# Shaping a minibinder against a SnoaL-like protein

Our target is a bacterial SnoaL-like domain-containing protein. The site we are looking at lies where a helix meets neighboring strands, and it mixes nonpolar side chains with charged ones.

Here is the target: MQAHPLKTLIEAADRAITAEDFDSLMDFYAEDATLVVKPGLEARGKEQIRRAFVAIAEHFNHSMRVRQGAMQVIEGAGTALVIMHTLLDTLDRDGVASTLERRATYVFRHEPSGAWRCVIDNSYGTDLLDG

And here is our starting binder, 63 residues long: MEFTEEEEELIRELFEVARKRFGVSEEEFEAALRRVVEAMEREGVKRAERLVYLRFAVFLILP

In silico complex, binder last:
């Protein structure tokens, strides 16, 4: 069986993030997308999202590696809700490695062009309720 | 605006990144920084969290 098309898109986005190719990464997002940068702080639209990734890369000392685990997809009404284990490997300024695991949620919209675009990127998932 | 020495160092680093990567003038950066400071004060951002907030928020509101 072929991988779900959205898994392929997310994996391509993960590769772009890991490579810090944030210009190419913007093709993953809709023009009106929202990214949760951290609880209480959102980037809206591709330009803010691109700038957010530049800031995130600085925060992690240009050491981000993004990997995926399990995925669940729920499609409806021209959209898809994706719940996904994500793993973010980083190094601190002393070179000490760590891995952050989250249950991210994405919402994708099926565009008139036939493409899927991410409209909500929430790497915190339900952890936003704890904030 | 009152910043610690550590915050001032971060702000200088942020301006260099903003200028090089986004082509932002000093005046535009300073305006964005003022807005972020106002937001931190309005939202009661804790002293320990100020550096992280500065790092992420300034880039989001650049022109």
């Amino acid at each position: 069986m072929q991988a779900h098309p959205l898994k392929t898109l997310i994996e391509a986005a993960d590769r772009a993030i890991t490579a810090e190719d944030f210009d190419s990464l913007m093709d993953f997002y809709a023009e009106d997308a929202t990214l949760v940068v951290k609880p209480g702080l959102e980037a809206r639209g591709k330009e803010q999202i691109r700038r957010a990734f530049v800031a995130i890369a600085e925060h992690f000392n240009h050491s981000m590696r993004v990997r995926q685990g399990a995925m669940q997809v729920i499609e409806g009404a021209g959209t898809a809700l994706v719940i996904m284990h994500t793993l973010l490997d980083t190094l601190d300024r002393d070179g000490v490695a760590s891995t952050l695991e989250r249950r991210a949620t994405y919402v994708f919209r099926h565009e008139p062009s036939g493409a899927w675009r991410c409209v909500i990127d929430n790497s915190y998932g339900t952890d936003l309720l704890d904030g | 605006m009152e910043f610690t020495e550590e915050e001032e160092e971060l702000i200088r680093e942020l301006f260099e990144v903003a200028r090089k990567r986004f082509g932002v003038s000093e005046e535009e950066f300073e305006a964005a920084l003022r807005r972020v400071v106002e937001a931190m004060e309005r939202e009661g951002v804790k002293r320990a969290e100020r550096l992280v907030y500065l790092r992420f928020a300034v880039f989001l509101i650049l022109p």

All structures and outcomes here are computed rather than measured, so take every effect on binding as a prediction.

At the start, the binder leans mostly on its third helix, where Phe56, Phe59 and Leu60 face the target. Each design mutates the incumbent, our best design so far, and is judged against it. Mutations are always in the binder.

## Design 1

We begin with Arg21→Lys, Arg55→Trp, Leu60→Arg and Pro63→Ser. The predicted verdict is destabilizing for binding, so the starting design stays.

In that design, Leu60 nestles among the target's Leu41, Ala43, Gln48 and Ala52. Binder residues 21, 55 and 63 meet target Val54, His59 and Arg51 respectively, the first only faintly. The variant cannot be placed reliably. A charge in leucine's largely nonpolar niche is a plausible culprit, though we cannot separate it from the other mutations.

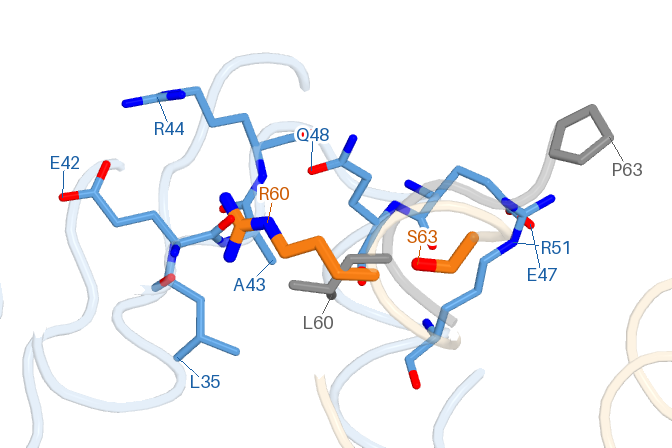
Leu60→Arg and Pro63→Ser are overlaid on the earlier pose, with old side chains gray, new ones orange, and target residues including Ala43, Gln48 and Arg51 blue. Each close-up shows one of several predicted models, with close polar atoms joined by dashes; a bond that most other predictions lack is treated as absent in the text.

## Design 2

With Arg55→Lys, Phe59→Trp, Leu62→Phe and Pro63→Ala, the binder is predicted to hold the target less firmly, and we keep the incumbent.

Its Phe59 lies against Arg51, Val54 and Ala55 on the target helix, while its tail residues, 62 and 63, form backbone hydrogen bonds with that same arginine. No trustworthy pose emerges for the variant. Tryptophan may be too bulky for the phenylalanine's seat.

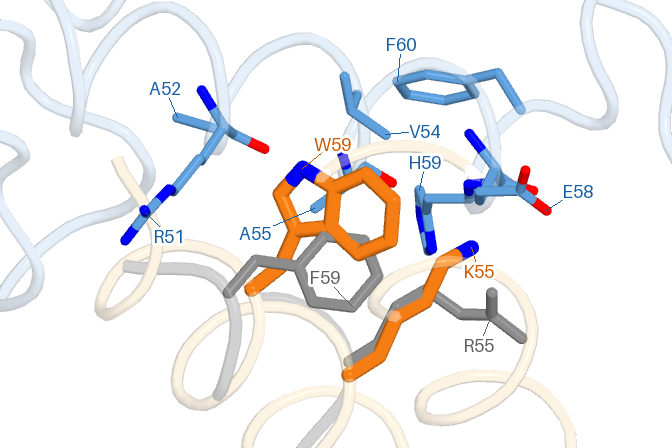
Phe59→Trp and Arg55→Lys are overlaid on the earlier pose, near target Arg51, Val54, Ala55 and His59.

## Design 3

Next come Arg35→Glu, Glu43→Lys, Val52→Glu and Leu60→Ile. The set is predicted to be affinity-enhancing, and it becomes our incumbent.

On the binder's second helix, Glu43 has no lasting contact, whereas Lys43 hydrogen-bonds to the backbone of target Gly40. On the third, Glu52 preserves valine's packing against target Lys38 and adds a salt bridge. Ile60 keeps leucine's neighbors, also reaches target Val37, and has its backbone hydrogen bond with target Arg51 instead of Gln48. Position 35 stays out of contact. Both charge pairing and a snugger nonpolar fit could be helping.

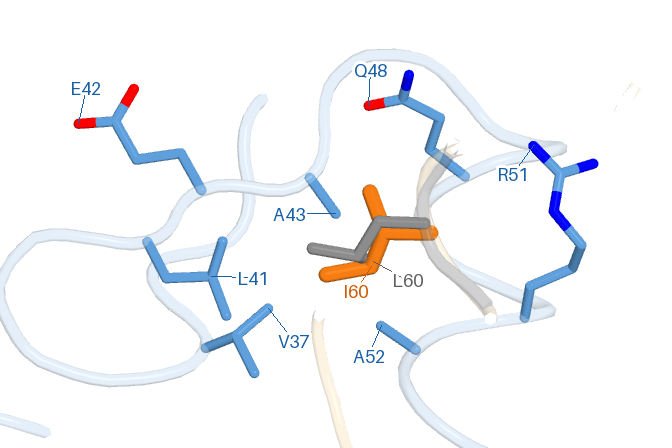
Leu60→Ile is shown among target Val37, Leu41, Ala43, Gln48, Arg51 and Ala52.

## Design 4

For Lys43→Val and Glu52→Ser, the computed binding verdict is much worsened, so neither is kept.

Valine cannot donate lysine's side-chain hydrogen bond to target Gly40, and serine has no charge to offer target Lys38. We get no dependable pose, which suggests that at least one of these polar links matters.

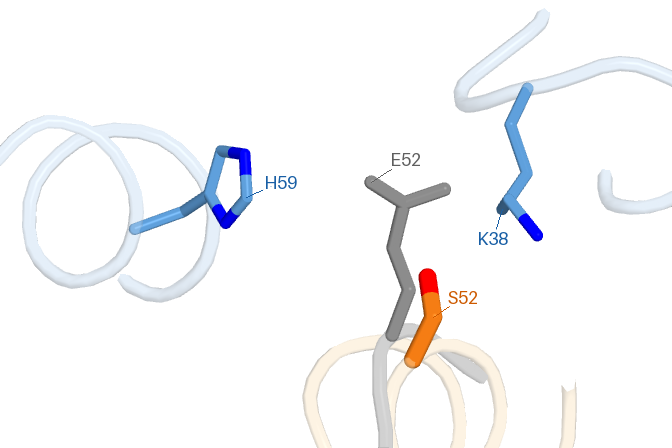
Glu52→Ser appears beside target Lys38 and His59.

## Design 5

Now take Arg19→Lys in the first helix and Arg34→Glu in the second. The pair is predicted to stabilize binding, and both carry forward.

Neither position makes steady contact with the target, before or after, so the contacts do not explain this gain.

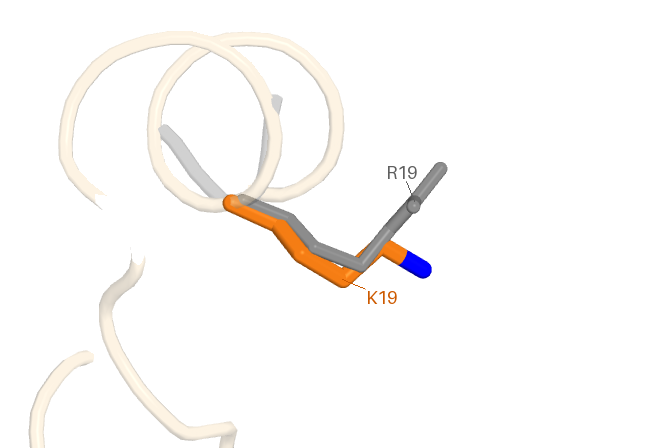
Arg19→Lys is shown with no target residue near enough to draw.

## Design 6

With Phe22→Val, Lys43→Met, Phe56→Leu and Phe59→Arg, the modeled grip is far weaker, and the incumbent stands.

The binder's Phe22 and Phe59 both cover target Arg51 and Val54, while its Phe56 stretches from target Val37 to His59. All those rings disappear, along with the lysine that bonds to target Gly40, and the variant finds no clear pose. Arginine at 59 might also repel target Arg51, but we cannot apportion blame.

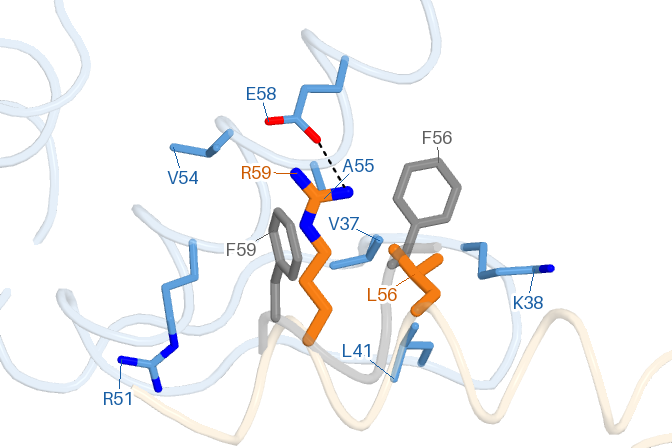
Phe56→Leu and Phe59→Arg are shown with target Val37, Lys38, Arg51, Val54 and Ala55.

## Design 7

Ala57→Trp and Phe59→Val, both in the third helix, are predicted to be strongly affinity-reducing. We leave them behind.

The incumbent's small Ala57 sits against target Leu41, where tryptophan may not fit. Valine at 59 may have the opposite problem, being too short to cover the target helix. Without a reliable pose, both explanations remain inferences.

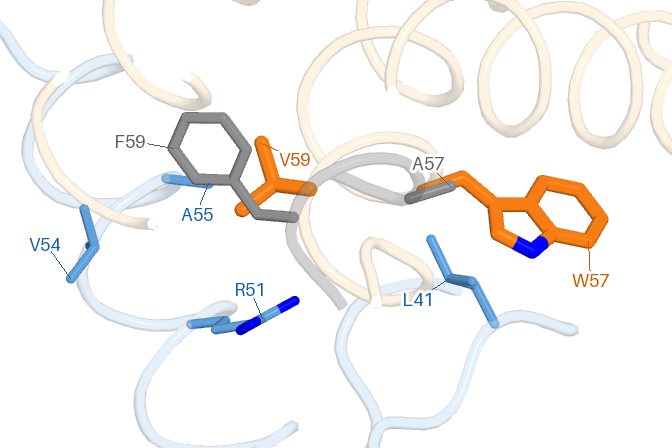
Phe59→Val and Ala57→Trp appear with target Leu41, Arg51, Val54 and Ala55.

## Design 8

Here we have Arg21→Gly, Phe22→Val, Arg55→Leu and Ile60→Leu. Predicted binding worsens sharply, and the set is dropped.

In the incumbent, Arg21 and Phe22 rest on target Val54, and Arg55 on target His59. The variant's placement is uncertain. Leucine at 60 simply restores the starting residue, so suspicion also falls on the missing ring at 22 and on glycine, which tends to loosen helices.

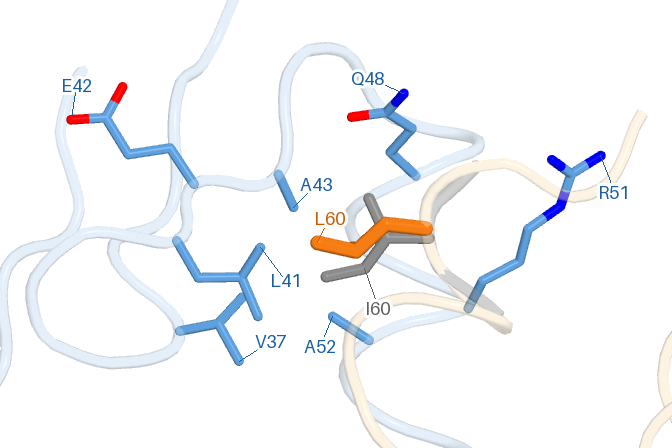
Ile60→Leu is shown among target Val37, Leu41, Ala43, Gln48 and Ala52.

## Design 9

The mutations are Arg55→Glu and Leu62→Gly. The computed verdict is strongly destabilizing for binding, so the incumbent remains.

The binder's Glu55 still leans on target His59 and even hydrogen-bonds to it. But Gly62 only grazes target Arg51, where leucine provides packing and a backbone hydrogen bond. Binder Phe59 also loses its hold on target Arg51 and Val54. Perhaps a more flexible tail unsettles the end of the helix, although the charge reversal could contribute.

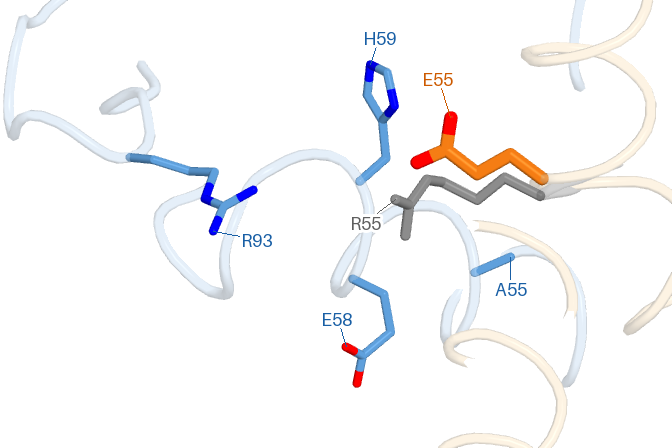
Arg55→Glu appears with target Ala55, Glu58, His59 and Arg93.

## Design 10

With Arg21→Lys and Ile61→His, the binder is expected to hold the target more firmly. This is our new incumbent.

Lys21 only brushes target Val54, which arginine packs against, and His61 gives up isoleucine's faint touch on target Arg51. These thinner contacts do not account for the gain. Notice that lysine at 21 also appears in Design 1: a losing set can contain an acceptable mutation.

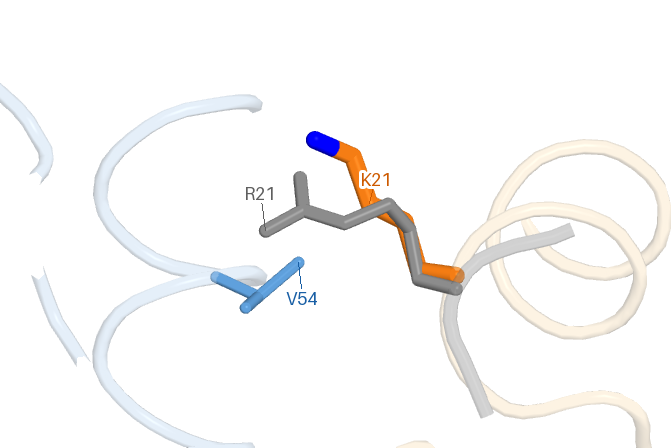
Arg21→Lys is shown beside target Val54.

## Design 11

Phe22→Tyr and Leu62→Val come out as strongly affinity-reducing in the prediction, and neither is retained.

The incumbent's Phe22 lies against target Arg50, Arg51 and Val54, and its Leu62 also engages Arg51. These mutations look conservative, yet they leave no convincing pose. Tyrosine's hydroxyl may be awkward to bury, or the shorter, branched valine may suit the tail poorly.

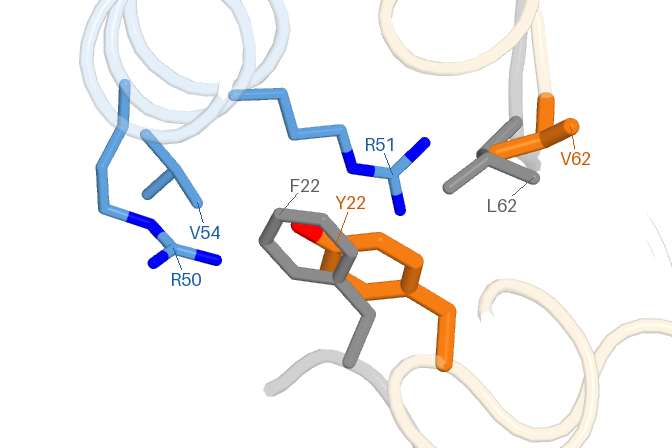
Phe22→Tyr and Leu62→Val appear with target Arg50, Arg51 and Val54.

## Design 12

For Tyr53→Lys and Arg55→Lys in the third helix, modeled binding is much worse, and we stay with the incumbent.

Tyr53 rests on target Leu41, whereas Lys53 merely skims target Pro39. Lys55 keeps a hydrogen bond to target His59 but loses the packing there. Elsewhere, binder Phe56 gains contact with target Lys38, while binder Lys43 lets go of target Gly40. Uncovering Leu41 may be part of the cost.

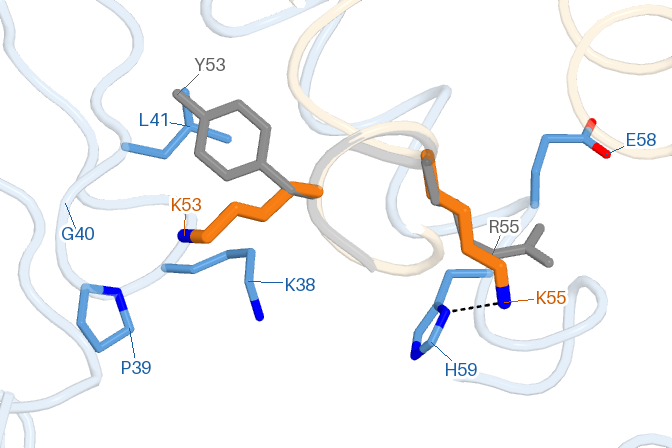
Arg55→Lys and Tyr53→Lys are shown with target Lys38, Pro39, Gly40, Leu41 and His59.

## Design 13

Consider Lys21→Leu, Lys43→Arg, Phe56→Leu and Ile60→Thr. Together they are predicted to destabilize binding severely, so the incumbent is unchanged.

We have no credible pose to inspect. Threonine would bring a hydroxyl into isoleucine's nonpolar niche by target Val37, Leu41 and Ala52, and arginine might not reproduce lysine's bond to target Gly40. The effects at binder positions 21 and 56 are tangled up with these.

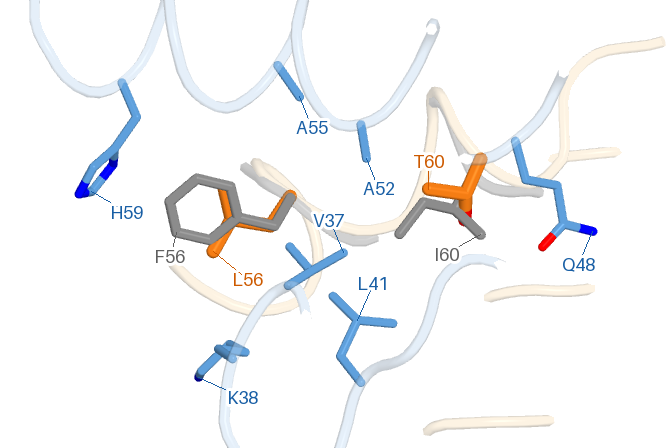
Phe56→Leu and Ile60→Thr appear with target Val37, Leu41, Gln48, Ala52 and His59.

## Design 14

With Lys20→Arg, Glu30→Arg, Arg42→Glu and Phe56→Leu, the predicted hold is firmer, and this design takes over as incumbent.

Leu56 retains the ring's contacts with target Val37, Ile56 and His59, and trades target Ala55 for Lys38. Binder Glu52 stops packing against that lysine but keeps its salt bridge. Arg20 just reaches target Glu58, while positions 30 and 42 make no lasting contact.

So leucine is acceptable at 56, and the losses in Designs 6 and 13 probably owe more to its companions. Whether it causes this gain, we cannot say.

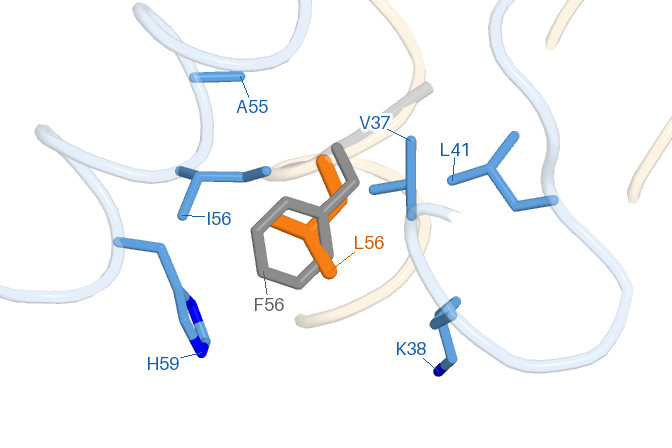
Phe56→Leu is shown among target Val37, Lys38, Ala55, Ile56 and His59.

## Design 15

The pair Phe22→Asp and Phe59→Val is computed to reduce affinity greatly, and is set aside.

Both original rings cover target Arg51 and Val54. Now Asp22 falls out of contact, Val59 scarcely reaches target Arg51 and Ala55, and the binder shifts. Its Met40 meets target Leu41, and its Lys43 swaps the hydrogen bond to target Gly40 for a salt bridge with target Glu42. Meanwhile, binder Val17 and Arg55 lose their packing on the target helix. The new strand contacts apparently cannot compensate.

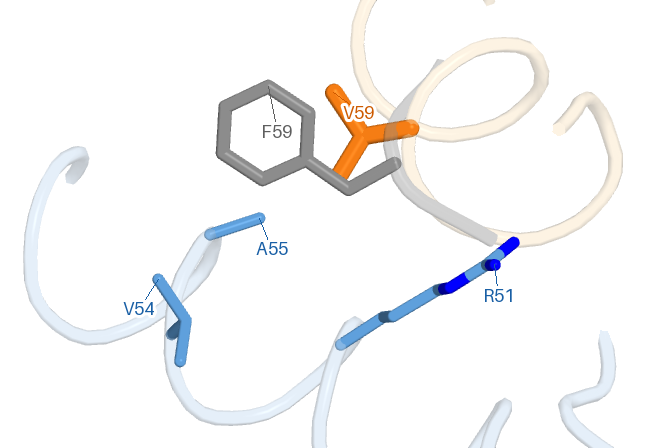
Phe59→Val appears beside target Arg51, Val54 and Ala55.

## Design 16

For Lys43→His, Ala57→Ile, Phe59→Glu and Ile60→Trp, the predicted binding verdict is far worse. The incumbent stays.

Its Ala57 and Ile60 both touch target Leu41, where larger side chains could crowd the interface. Glutamate removes the nonpolar cover over target Val54 and Ala55, and histidine may fall short of target Gly40. The pose is unresolved, so these are only possibilities.

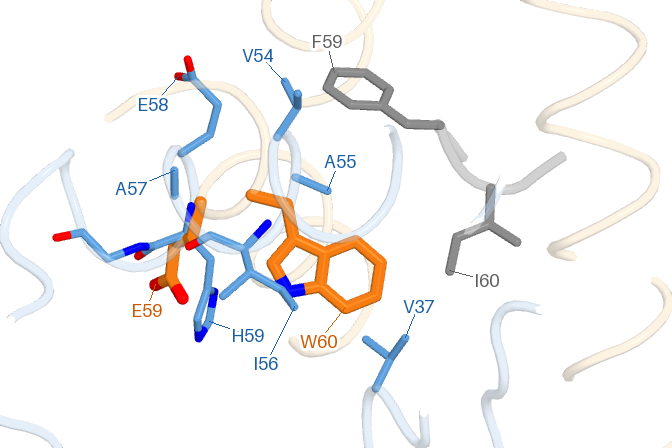
Ile60→Trp and Phe59→Glu are overlaid on the earlier pose, with target Val37, Val54, Ala55, Ile56 and His59.

## Design 17

Now we have Val17→Tyr, Phe22→Gln, Glu52→Asp and Tyr53→Phe. The modeled verdict is strongly destabilizing for binding, and none carries forward.

In the incumbent, Val17 meets target Glu58 and Tyr53 meets target Leu41. The variant cannot be positioned with confidence. Glutamine may be a poor substitute for the ring over target Val54, and aspartate may be too short for the salt bridge to target Lys38.

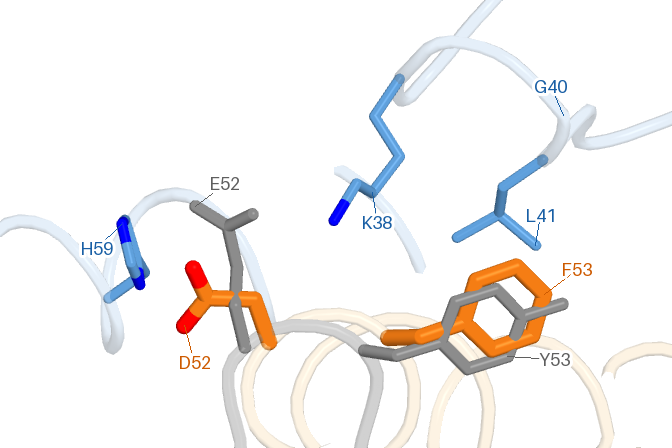
Tyr53→Phe and Glu52→Asp are shown with target Lys38, Gly40, Leu41 and His59.

## The overall best design

Design 14 finishes on top, with a confidently modeled interface and far better predicted binding than the start. It accumulates the mutations of Designs 3, 5, 10 and 14.

Here is its sequence: MEFTEEEEELIRELFEVAKRKFGVSEEEFRAALEEVVEAMEEKGVKRAERLEYLRLAVFIHLP

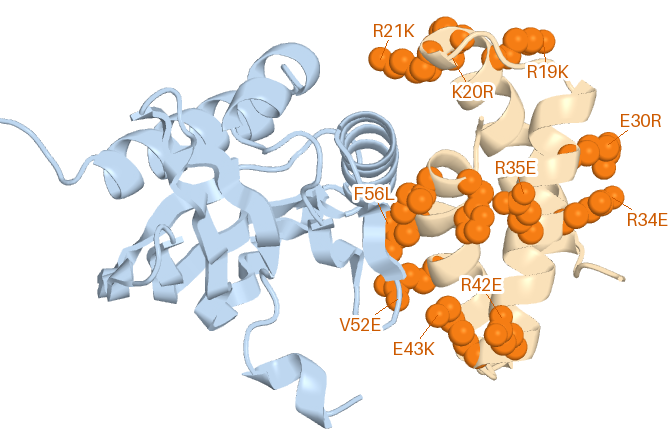
The whole final complex shows the target in pale blue, the binder in pale orange, and side chains that differ from the start as orange spheres.

## What this target wants

The predictions favor a nonpolar face on the binder's third helix: leucine or phenylalanine at 56, phenylalanine at 59 against the target helix, and isoleucine at 60 between helix and strands. Tyrosine at 53 and a small alanine at 57 cover target Leu41. From the first helix, phenylalanine at 22 joins in over target Arg51 and Val54, while valine at 17 meets target Glu58.

Around that face, they favor polar side chains with reach: lysine at 43 for the backbone of target Gly40, glutamate at 52 for target Lys38, and arginine at 55 along target His59. The binder's Leu62 and Pro63 complete the interface through backbone hydrogen bonds with target Arg51.

They disfavor designs that replace the phenylalanine at 22 or 59, put polar or oversized residues at 60, enlarge 57, shorten the polar side chains, or loosen the tail. Because every design changes several residues together, these preferences rest on combinations, and each single position remains a hypothesis to test.